# Tuning a minibinder against a YraN family protein

The starting design is a helical minibinder of 64 residues that sits against a YraN family protein from Oceanospirillum, mainly on the target's strands and nearby loops.

Target sequence: MTSPTQKAGYKAEDEAESYLISHGLTALERNVHFKTGELDLIMQDRDTLVFVEVRYRKNKRFGSPAETVTRSKQEKLIRSALLYCQKNNITSPWRIDVVAINDNPNSVAREISWIPSAVTA

Starting binder: SFFDLRFNIVKRDINQSEAKGGSPEIEAFKAKLKAVEGDPSKMSELRALNQEVQAYQREQRRKQ

This is the structural model for those sequences.
């Protein structure tokens, strides 16, 4: 069930969820699968439905690769979000955020970057 | 509505847990869910139940 890589991914999702809860969002569900892809976290921010893509990097490099989502992945996230909204008859506003968690092997401190509306149609 | 969305998620999660094996905790979850059914003023109770069921599911996976 759990490889070292999977354990790091589950820990990153837990950390992202806890971070967003501390900022006023509430959790709905996780890891919702569609043929188009997976939605990592689904949360509520007041009247807005928030799909959260969780990114984890063990070593930070120049730039911010964890915050960067490829256009192909962006398209998959949008398609999956639309399918979720259709399936659940969502008429409220919705958005896709990115939470990037960068681990620094030279430090015990993890870096969390929350980018609201990181993916737009 | 967000109440209906959360209600349906919790109901699904309870049913999935029950399919893996019943327990007194699952019967308590079902009772709590019924107590909030159709009553959006009980959103805070529904949110709490949502978290309880998710924690139960995580604990059951940990025991495997």
């Amino acid at each position: 069930m759990t490889s070292p890589t999977q354990k790091a991914g589950y820990k990153a999702e837990d950390e992202a969820e806890s971070y967003l809860i501390s900022h006023g969002l509430t959790a709905l569900e996780r890891n919702v699968h569609f043929k188009t892809g997976e939605l990592d976290l689904i949360m509520q921010d007041r009247d807005t439905l928030v799909f959260v893509e969780v990114r984890y990097r063990k070593n930070k490099r120049f730039g911010s690769p964890a915050e960067t989502v490829t256009r192909s992945k962006q398209e998959k996230l949008i398609r999956s979000a639309l399918l979720y909204c259709q399936k659940n008859n969502i008429t409220s506003p919705w958005r896709i955020d990115v939470v990037a968690i960068n681990d620094n092997p030279n430090s015990v401190a993890r870096e969390i970057s929350w980018i609201p509306s990181a993916v737009t149609a | 509505s967000f109440f209906d969305l959360r209600f349906n998620i919790v109901k699904r999660d309870i049913n999935q847990s029950e399919a893996k094996g019943g327990s007194p905790e699952i019967e308590a979850f079902k009772a709590k869910l019924k107590a909030v059914e159709g009553d959006p003023s009980k959103m805070s109770e529904l949110r709490a139940l949502n978290q309880e069921v998710q924690a139960y599911q995580r604990e059951q996976r940990r025991k495997q």

Every structure here, like every gain, loss or neutral result, is a computed estimate and not a measurement.

The binder's first helix supplies most of the interface. Its Phe2 lies in a patch around target Leu49, while its Leu5, Arg6 and Ile9 gather around target Leu28 and its Arg12 pairs with target Glu29. From the third helix, binder Arg47 rests on target Thr26, and binder Gln54 hydrogen-bonds to the backbone of target Leu28. Each step mutates the current lead, meaning the best design so far.

## Step 1: R61Q

Binder Arg61, near the end of the third helix, has no lasting contact with the target. Changing it to glutamine is strongly disfavored by the calculation, and the mutation is dropped. The variant cannot be placed reliably on the target, a result the contacts do not explain.

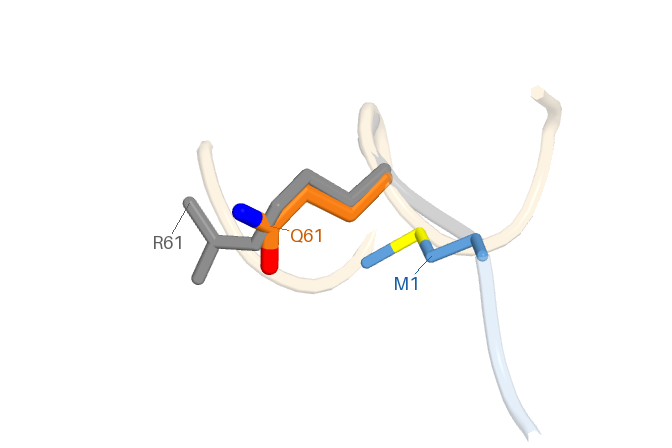
R61Q overlaid on the lead's pose near target Met1, with the old side chain in gray, the new one in orange and the target in blue. These views use one predicted model apiece and draw its polar contacts as dashes; only those that persist from model to model count as bonds in the text.

## Step 2: R12K+N50H

Binder Arg12 forms a salt bridge with target Glu29, while binder Asn50 only grazes target Ala27 and Leu28. The calculation disfavors the pair of mutations, so the starting design remains the lead.

Lys12 keeps the salt bridge, and His50 lies against target Leu28 and hydrogen-bonds to its backbone. However, binder Leu5 and Gln54 lose their own contacts with that leucine. The trade may be a poor one, though the cost cannot be assigned to either mutation.

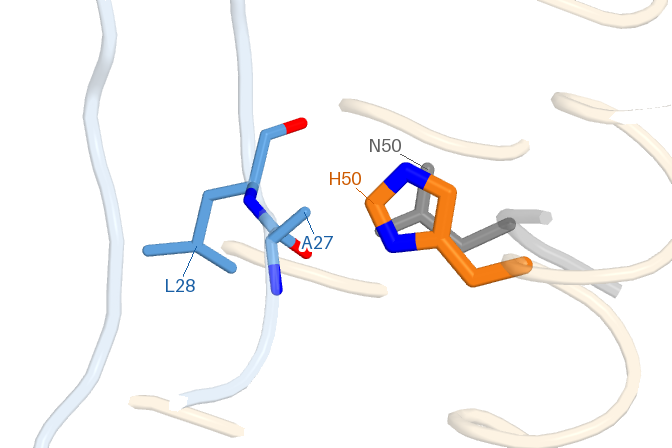
N50H beside target Ala27 and Leu28.

## Step 3: F2M+I9N

Binder Phe2 touches target Gln44, Asp47, Thr48, Leu49 and Ser92, and binder Ile9 covers target Leu28 and Glu29. This combination is heavily disfavored and is set aside, with no dependable binding geometry. Putting a polar asparagine against a target leucine plausibly sacrifices hydrophobic contact, but the flexible methionine may contribute too.

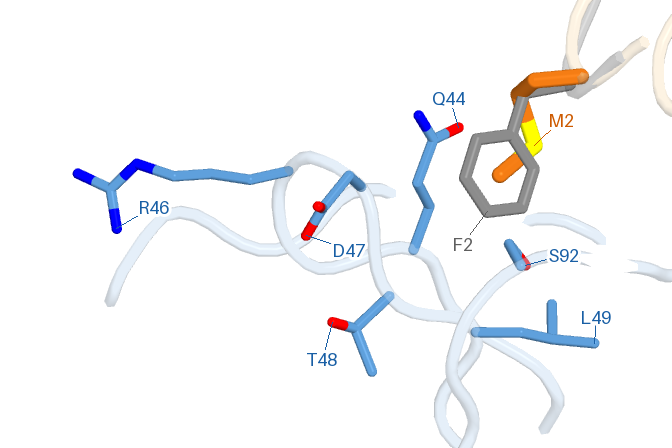
F2M overlaid on the lead's pose among target Gln44, Arg46, Asp47, Thr48, Leu49 and Ser92.

## Step 4: F2L

Binder Phe2, in its patch around target Leu49, now changes alone to leucine. The calculation favors the mutation, and this variant becomes the current lead.

Leu2 retains target Gln44, Asp47, Leu49 and Ser92, though not Thr48. Binder Leu5 leaves target Leu28 and gains target Leu49, Tyr84 and Ile90, and binder Arg58 is no longer close to the like charge of target Arg30. A smaller hydrophobic side chain probably lets the helix settle differently, bringing a neighbor onto more nonpolar surface.

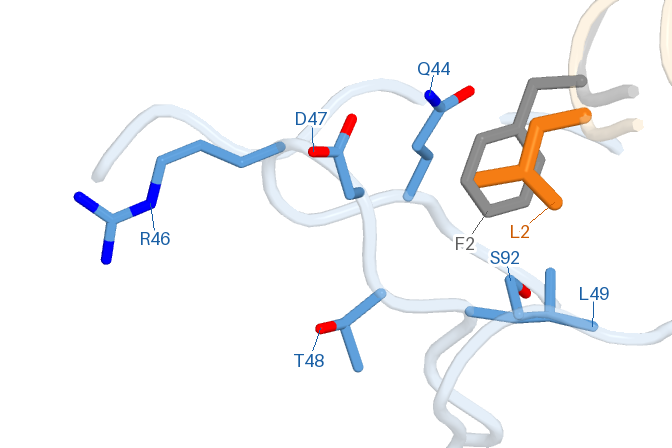
F2L among target Gln44, Arg46, Asp47, Thr48, Leu49 and Ser92.

## Step 5: L2F+L5F

Binder Leu2 and Leu5 share target Leu49, with Leu5 also reaching target Tyr84, Asn88 and Ile90. Phenylalanine at both positions is strongly disfavored, and the leucines stay.

No trustworthy complex emerges. Because L2F restores the original residue, this variant differs from the starting design only by L5F. That suggests a ring at position 5 is too bulky, at least alongside Phe2.

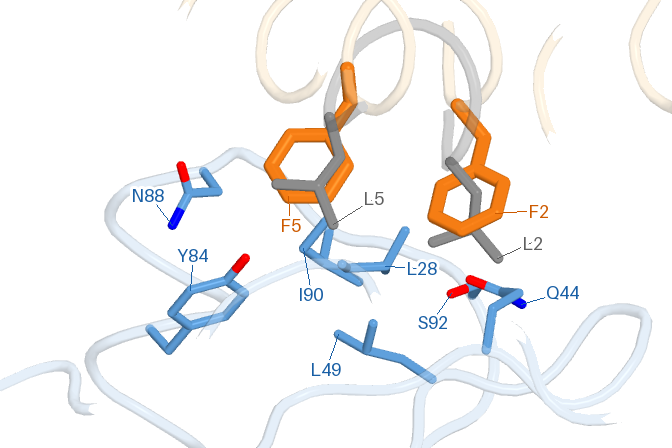
L2F+L5F with target Leu28, Gln44, Leu49, Tyr84, Asn88, Ile90 and Ser92.

## Step 6: R47F+Q54M

On the binder's third helix, Arg47 leans on target Thr26 and Gln54 hydrogen-bonds to the backbone of target Leu28. The calculation disfavors these hydrophobic replacements by a wide margin, leaving the lead unchanged.

The binder's placement becomes uncertain. Methionine cannot reproduce an amide's hydrogen bonding, and phenylalanine may suit the polar threonine poorly, but their effects are not separated here.

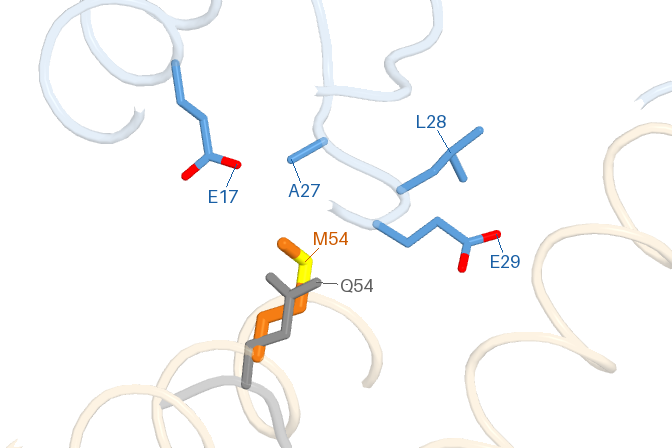
Q54M near target Glu17, Ala27, Leu28 and Glu29.

## Step 7: L2Y+N50W

Binder Leu2 sits among target Gln44, Asp47, Leu49 and Ser92, while binder Asn50 brushes target Ala27 and Leu28. Introducing the two aromatic residues is strongly disfavored, and neither is kept.

The variant has no well-defined position on the target. Crowding is a reasonable guess, consistent with leucine outperforming phenylalanine at position 2, although the large tryptophan could equally be responsible.

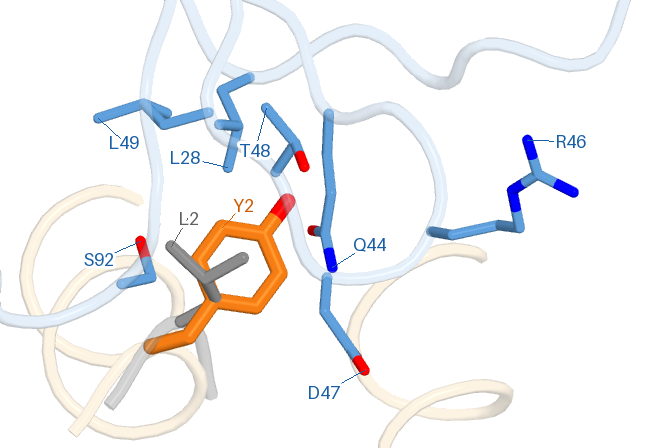
L2Y overlaid on the lead's pose with target Leu28, Gln44, Arg46, Asp47, Thr48, Leu49 and Ser92.

## Step 8: R58K

In the current lead, binder Arg58 makes no persistent contact with the target. The calculation is essentially indifferent to lysine here, so arginine stays. Lys58 does form a salt bridge with target Asp14, but an ion pair at the edge of an interface may gain little over leaving both charges in water.

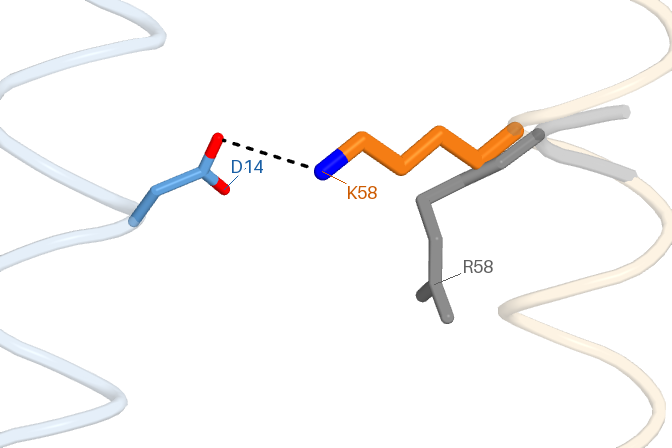
R58K beside target Asp14.

## Step 9: R12K

Binder Arg12, the salt-bridge partner of target Glu29, changes to lysine, this time alone and with Leu2 in place. The mutation is strongly disfavored by the calculation and is discarded.

The complex can no longer be modelled with confidence. Lysine did keep the bridge in step 2, in a different sequence context, so it can reach the glutamate. Arginine's longer reach and broad guanidinium group may simply make the pairing more robust.

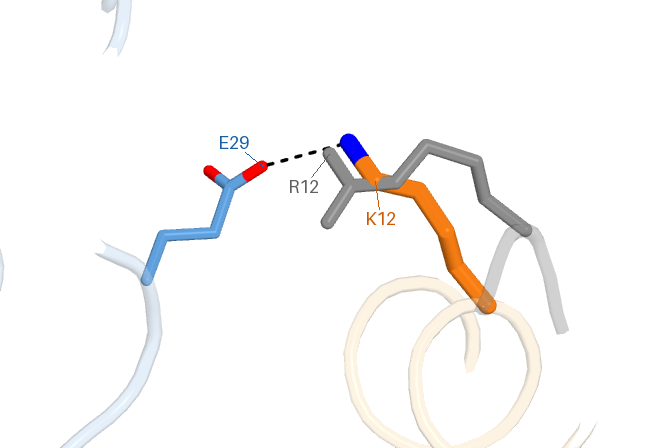
R12K beside target Glu29.

## Step 10: R6M

Binder Arg6 hydrogen-bonds to target Thr26, Gln44 and the backbone of Ala27, while lying along target Leu28. Methionine is disfavored, and the lead keeps its arginine.

Met6 preserves the contact with target Leu28 but none of the hydrogen bonds. Binder Asn50 and Gln54 pick up bonds to the backbone of target Ala27, apparently too little to make up for the loss of arginine's polar tip.

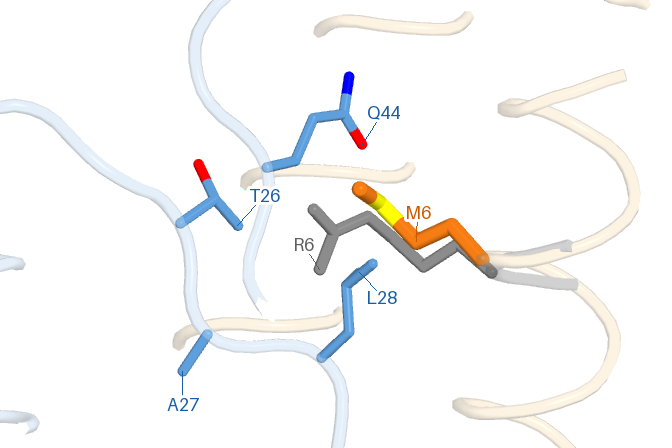
R6M among target Thr26, Ala27, Leu28 and Gln44.

## Step 11: R47T+Q54K

This step shortens binder Arg47, which touches target Thr26, and puts a charge in place of binder Gln54, which bonds to the backbone of target Leu28. Together the mutations are heavily disfavored, and both are left behind.

No reliable arrangement is found. Threonine is a weaker helix former than arginine, and lysine cannot accept a hydrogen bond as glutamine can. Either difference might matter.

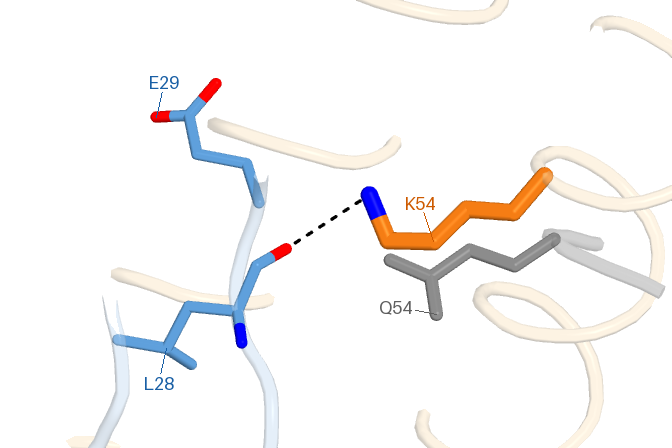
Q54K near target Leu28 and Glu29.

## Step 12: R12Q

Neutral glutamine replaces binder Arg12 opposite target Glu29. The calculation strongly disfavors it, so the current lead stands. The binding mode is unresolved, but glutamine cannot form a salt bridge. Taken with the lysine results, this suggests that both the charge and the shape of arginine count.

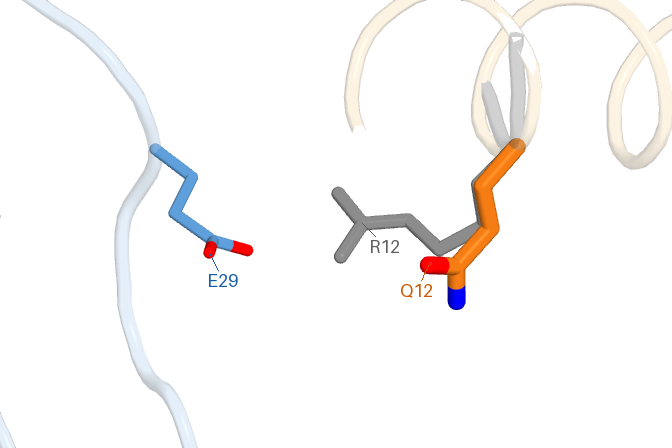
R12Q overlaid on the lead's pose beside target Glu29.

## Step 13: R6F

Binder Arg6, which engages target Thr26, Ala27, Leu28 and Gln44, becomes phenylalanine. This change is disfavored by a large margin and is not retained.

Unlike the methionine variant, this one yields no credible interface. Both give up arginine's hydrogen bonds, but a rigid ring probably also fits poorly where a slender, flexible chain can lie.

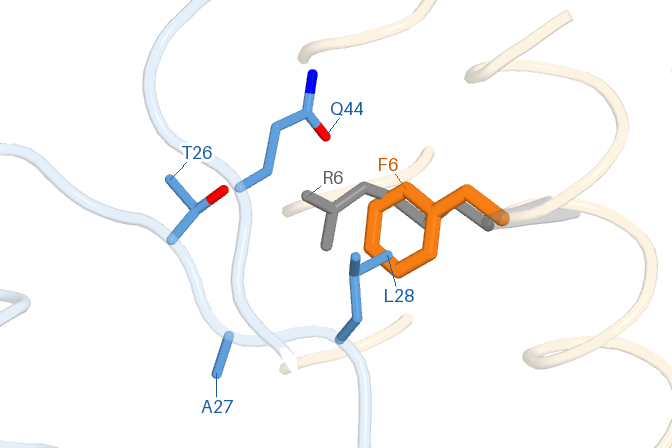
R6F overlaid on the lead's pose among target Thr26, Ala27, Leu28 and Gln44.

## Step 14: G22P+N50Q

Binder Gly22 lies in a loop without sustained target contact, and binder Asn50 only skims target Ala27 and Leu28. The pair is favored by the calculation, and both mutations join F2L in the current lead.

Gln50 hydrogen-bonds to the backbone of target Leu28, while binder Gln54 gives up its bond there. Binder Leu2 gains target Thr48, and binder Leu5 regains target Leu28. Pro22 still makes no regular contact. Glutamine's extra length may improve the fit, and proline may stiffen the loop, but neither is tested alone.

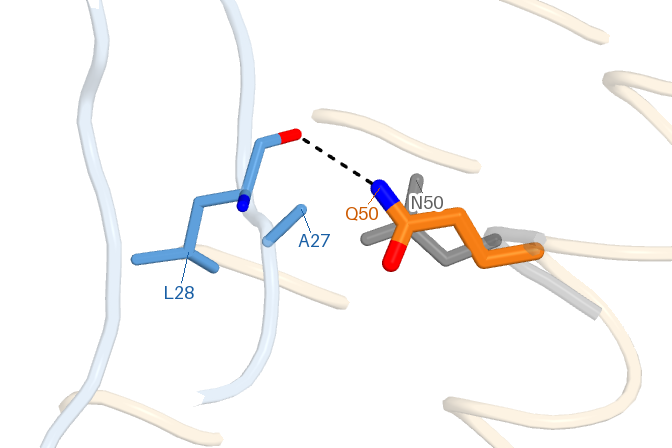
N50Q beside target Ala27 and Leu28.

## Step 15: L5I

Binder Leu5 now nestles among target Leu28, Leu49, Tyr84, Asn88 and Ile90. Its isomer isoleucine is strongly disfavored, so leucine remains.

The variant's position on the target is uncertain. Isoleucine is similarly hydrophobic but branches closer to the backbone, which may spoil the fit or strain the helix. As with phenylalanine here, shape seems to be the issue.

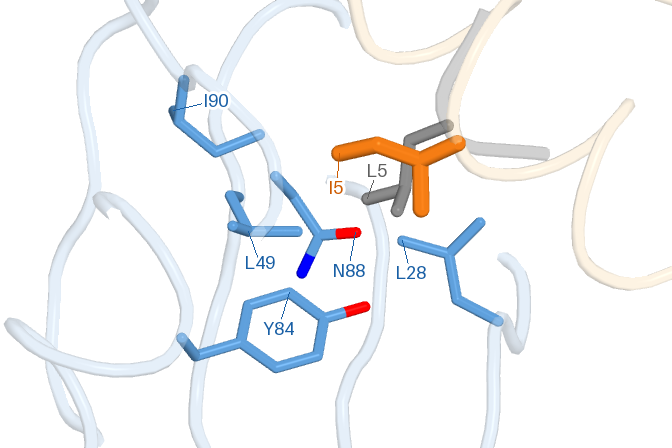
L5I among target Leu28, Leu49, Tyr84, Asn88 and Ile90.

## Step 16: D13Y

Binder Asp13, on the first helix, has no stable contact with the target. The calculation disfavors tyrosine here, and the aspartate is kept. Tyr13 makes only glancing contact with target Leu28 and Glu29, perhaps too little to repay replacing a well-solvated charge with a large ring.

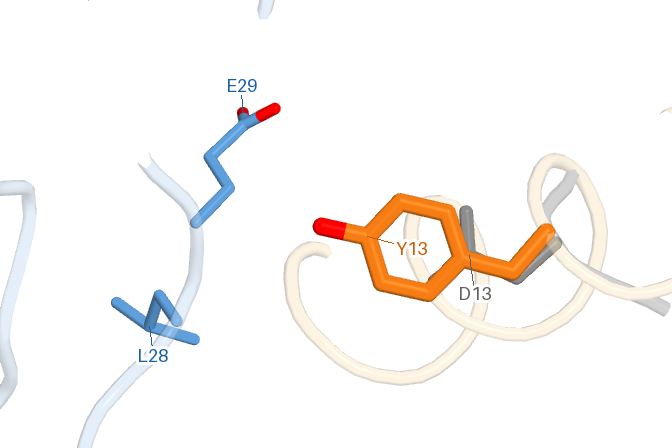
D13Y near target Leu28 and Glu29.

## The final design

The best design overall is the lead from step 14, carrying F2L+G22P+N50Q. The calculation strongly favors it over the starting design and predicts its interface with confidence.

Final binder: SLFDLRFNIVKRDINQSEAKGPSPEIEAFKAKLKAVEGDPSKMSELRALQQEVQAYQREQRRKQ

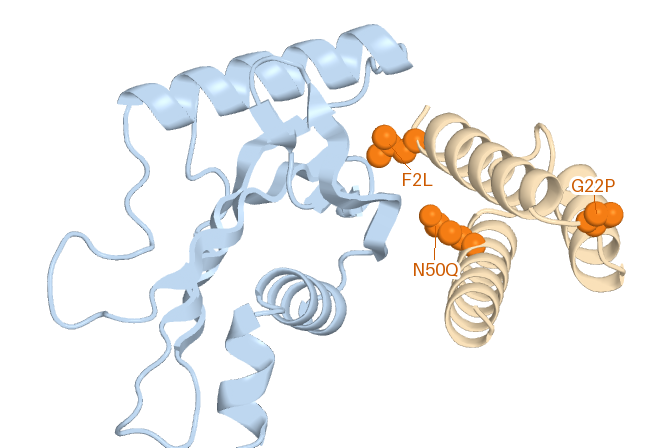
The final complex, with the target in pale blue, the binder in pale orange and the side chains from F2L+G22P+N50Q as orange spheres.

## What this target wants from a binder

The predictions favor an interface carried by the binder's first helix. Leucines at positions 2 and 5 suit the surface around target Leu49, with position 5 extending to target Leu28, Tyr84 and Ile90. Arginine is preferred at position 6, where it combines nonpolar contact with hydrogen bonds to target Thr26, Ala27 and Gln44, and at position 12, opposite target Glu29. Binder Ile9 adds hydrophobic cover over target Leu28, although it is never varied alone.

On the third helix, the favored design has Arg47 against target Thr26 and a glutamine at position 50 that reaches the backbone of target Leu28. These choices, like the binder's loop proline, rest only on paired mutations.

The predictions argue against aromatic rings at binder positions 2, 5, 6 and 13, isoleucine at 5, methionine at 6, and lysine or glutamine at 12. They also favor keeping binder Arg61, despite its lack of steady contact. A new salt bridge or hydrogen bond does not by itself improve predicted binding, so each is best judged by what happens across the rest of the interface.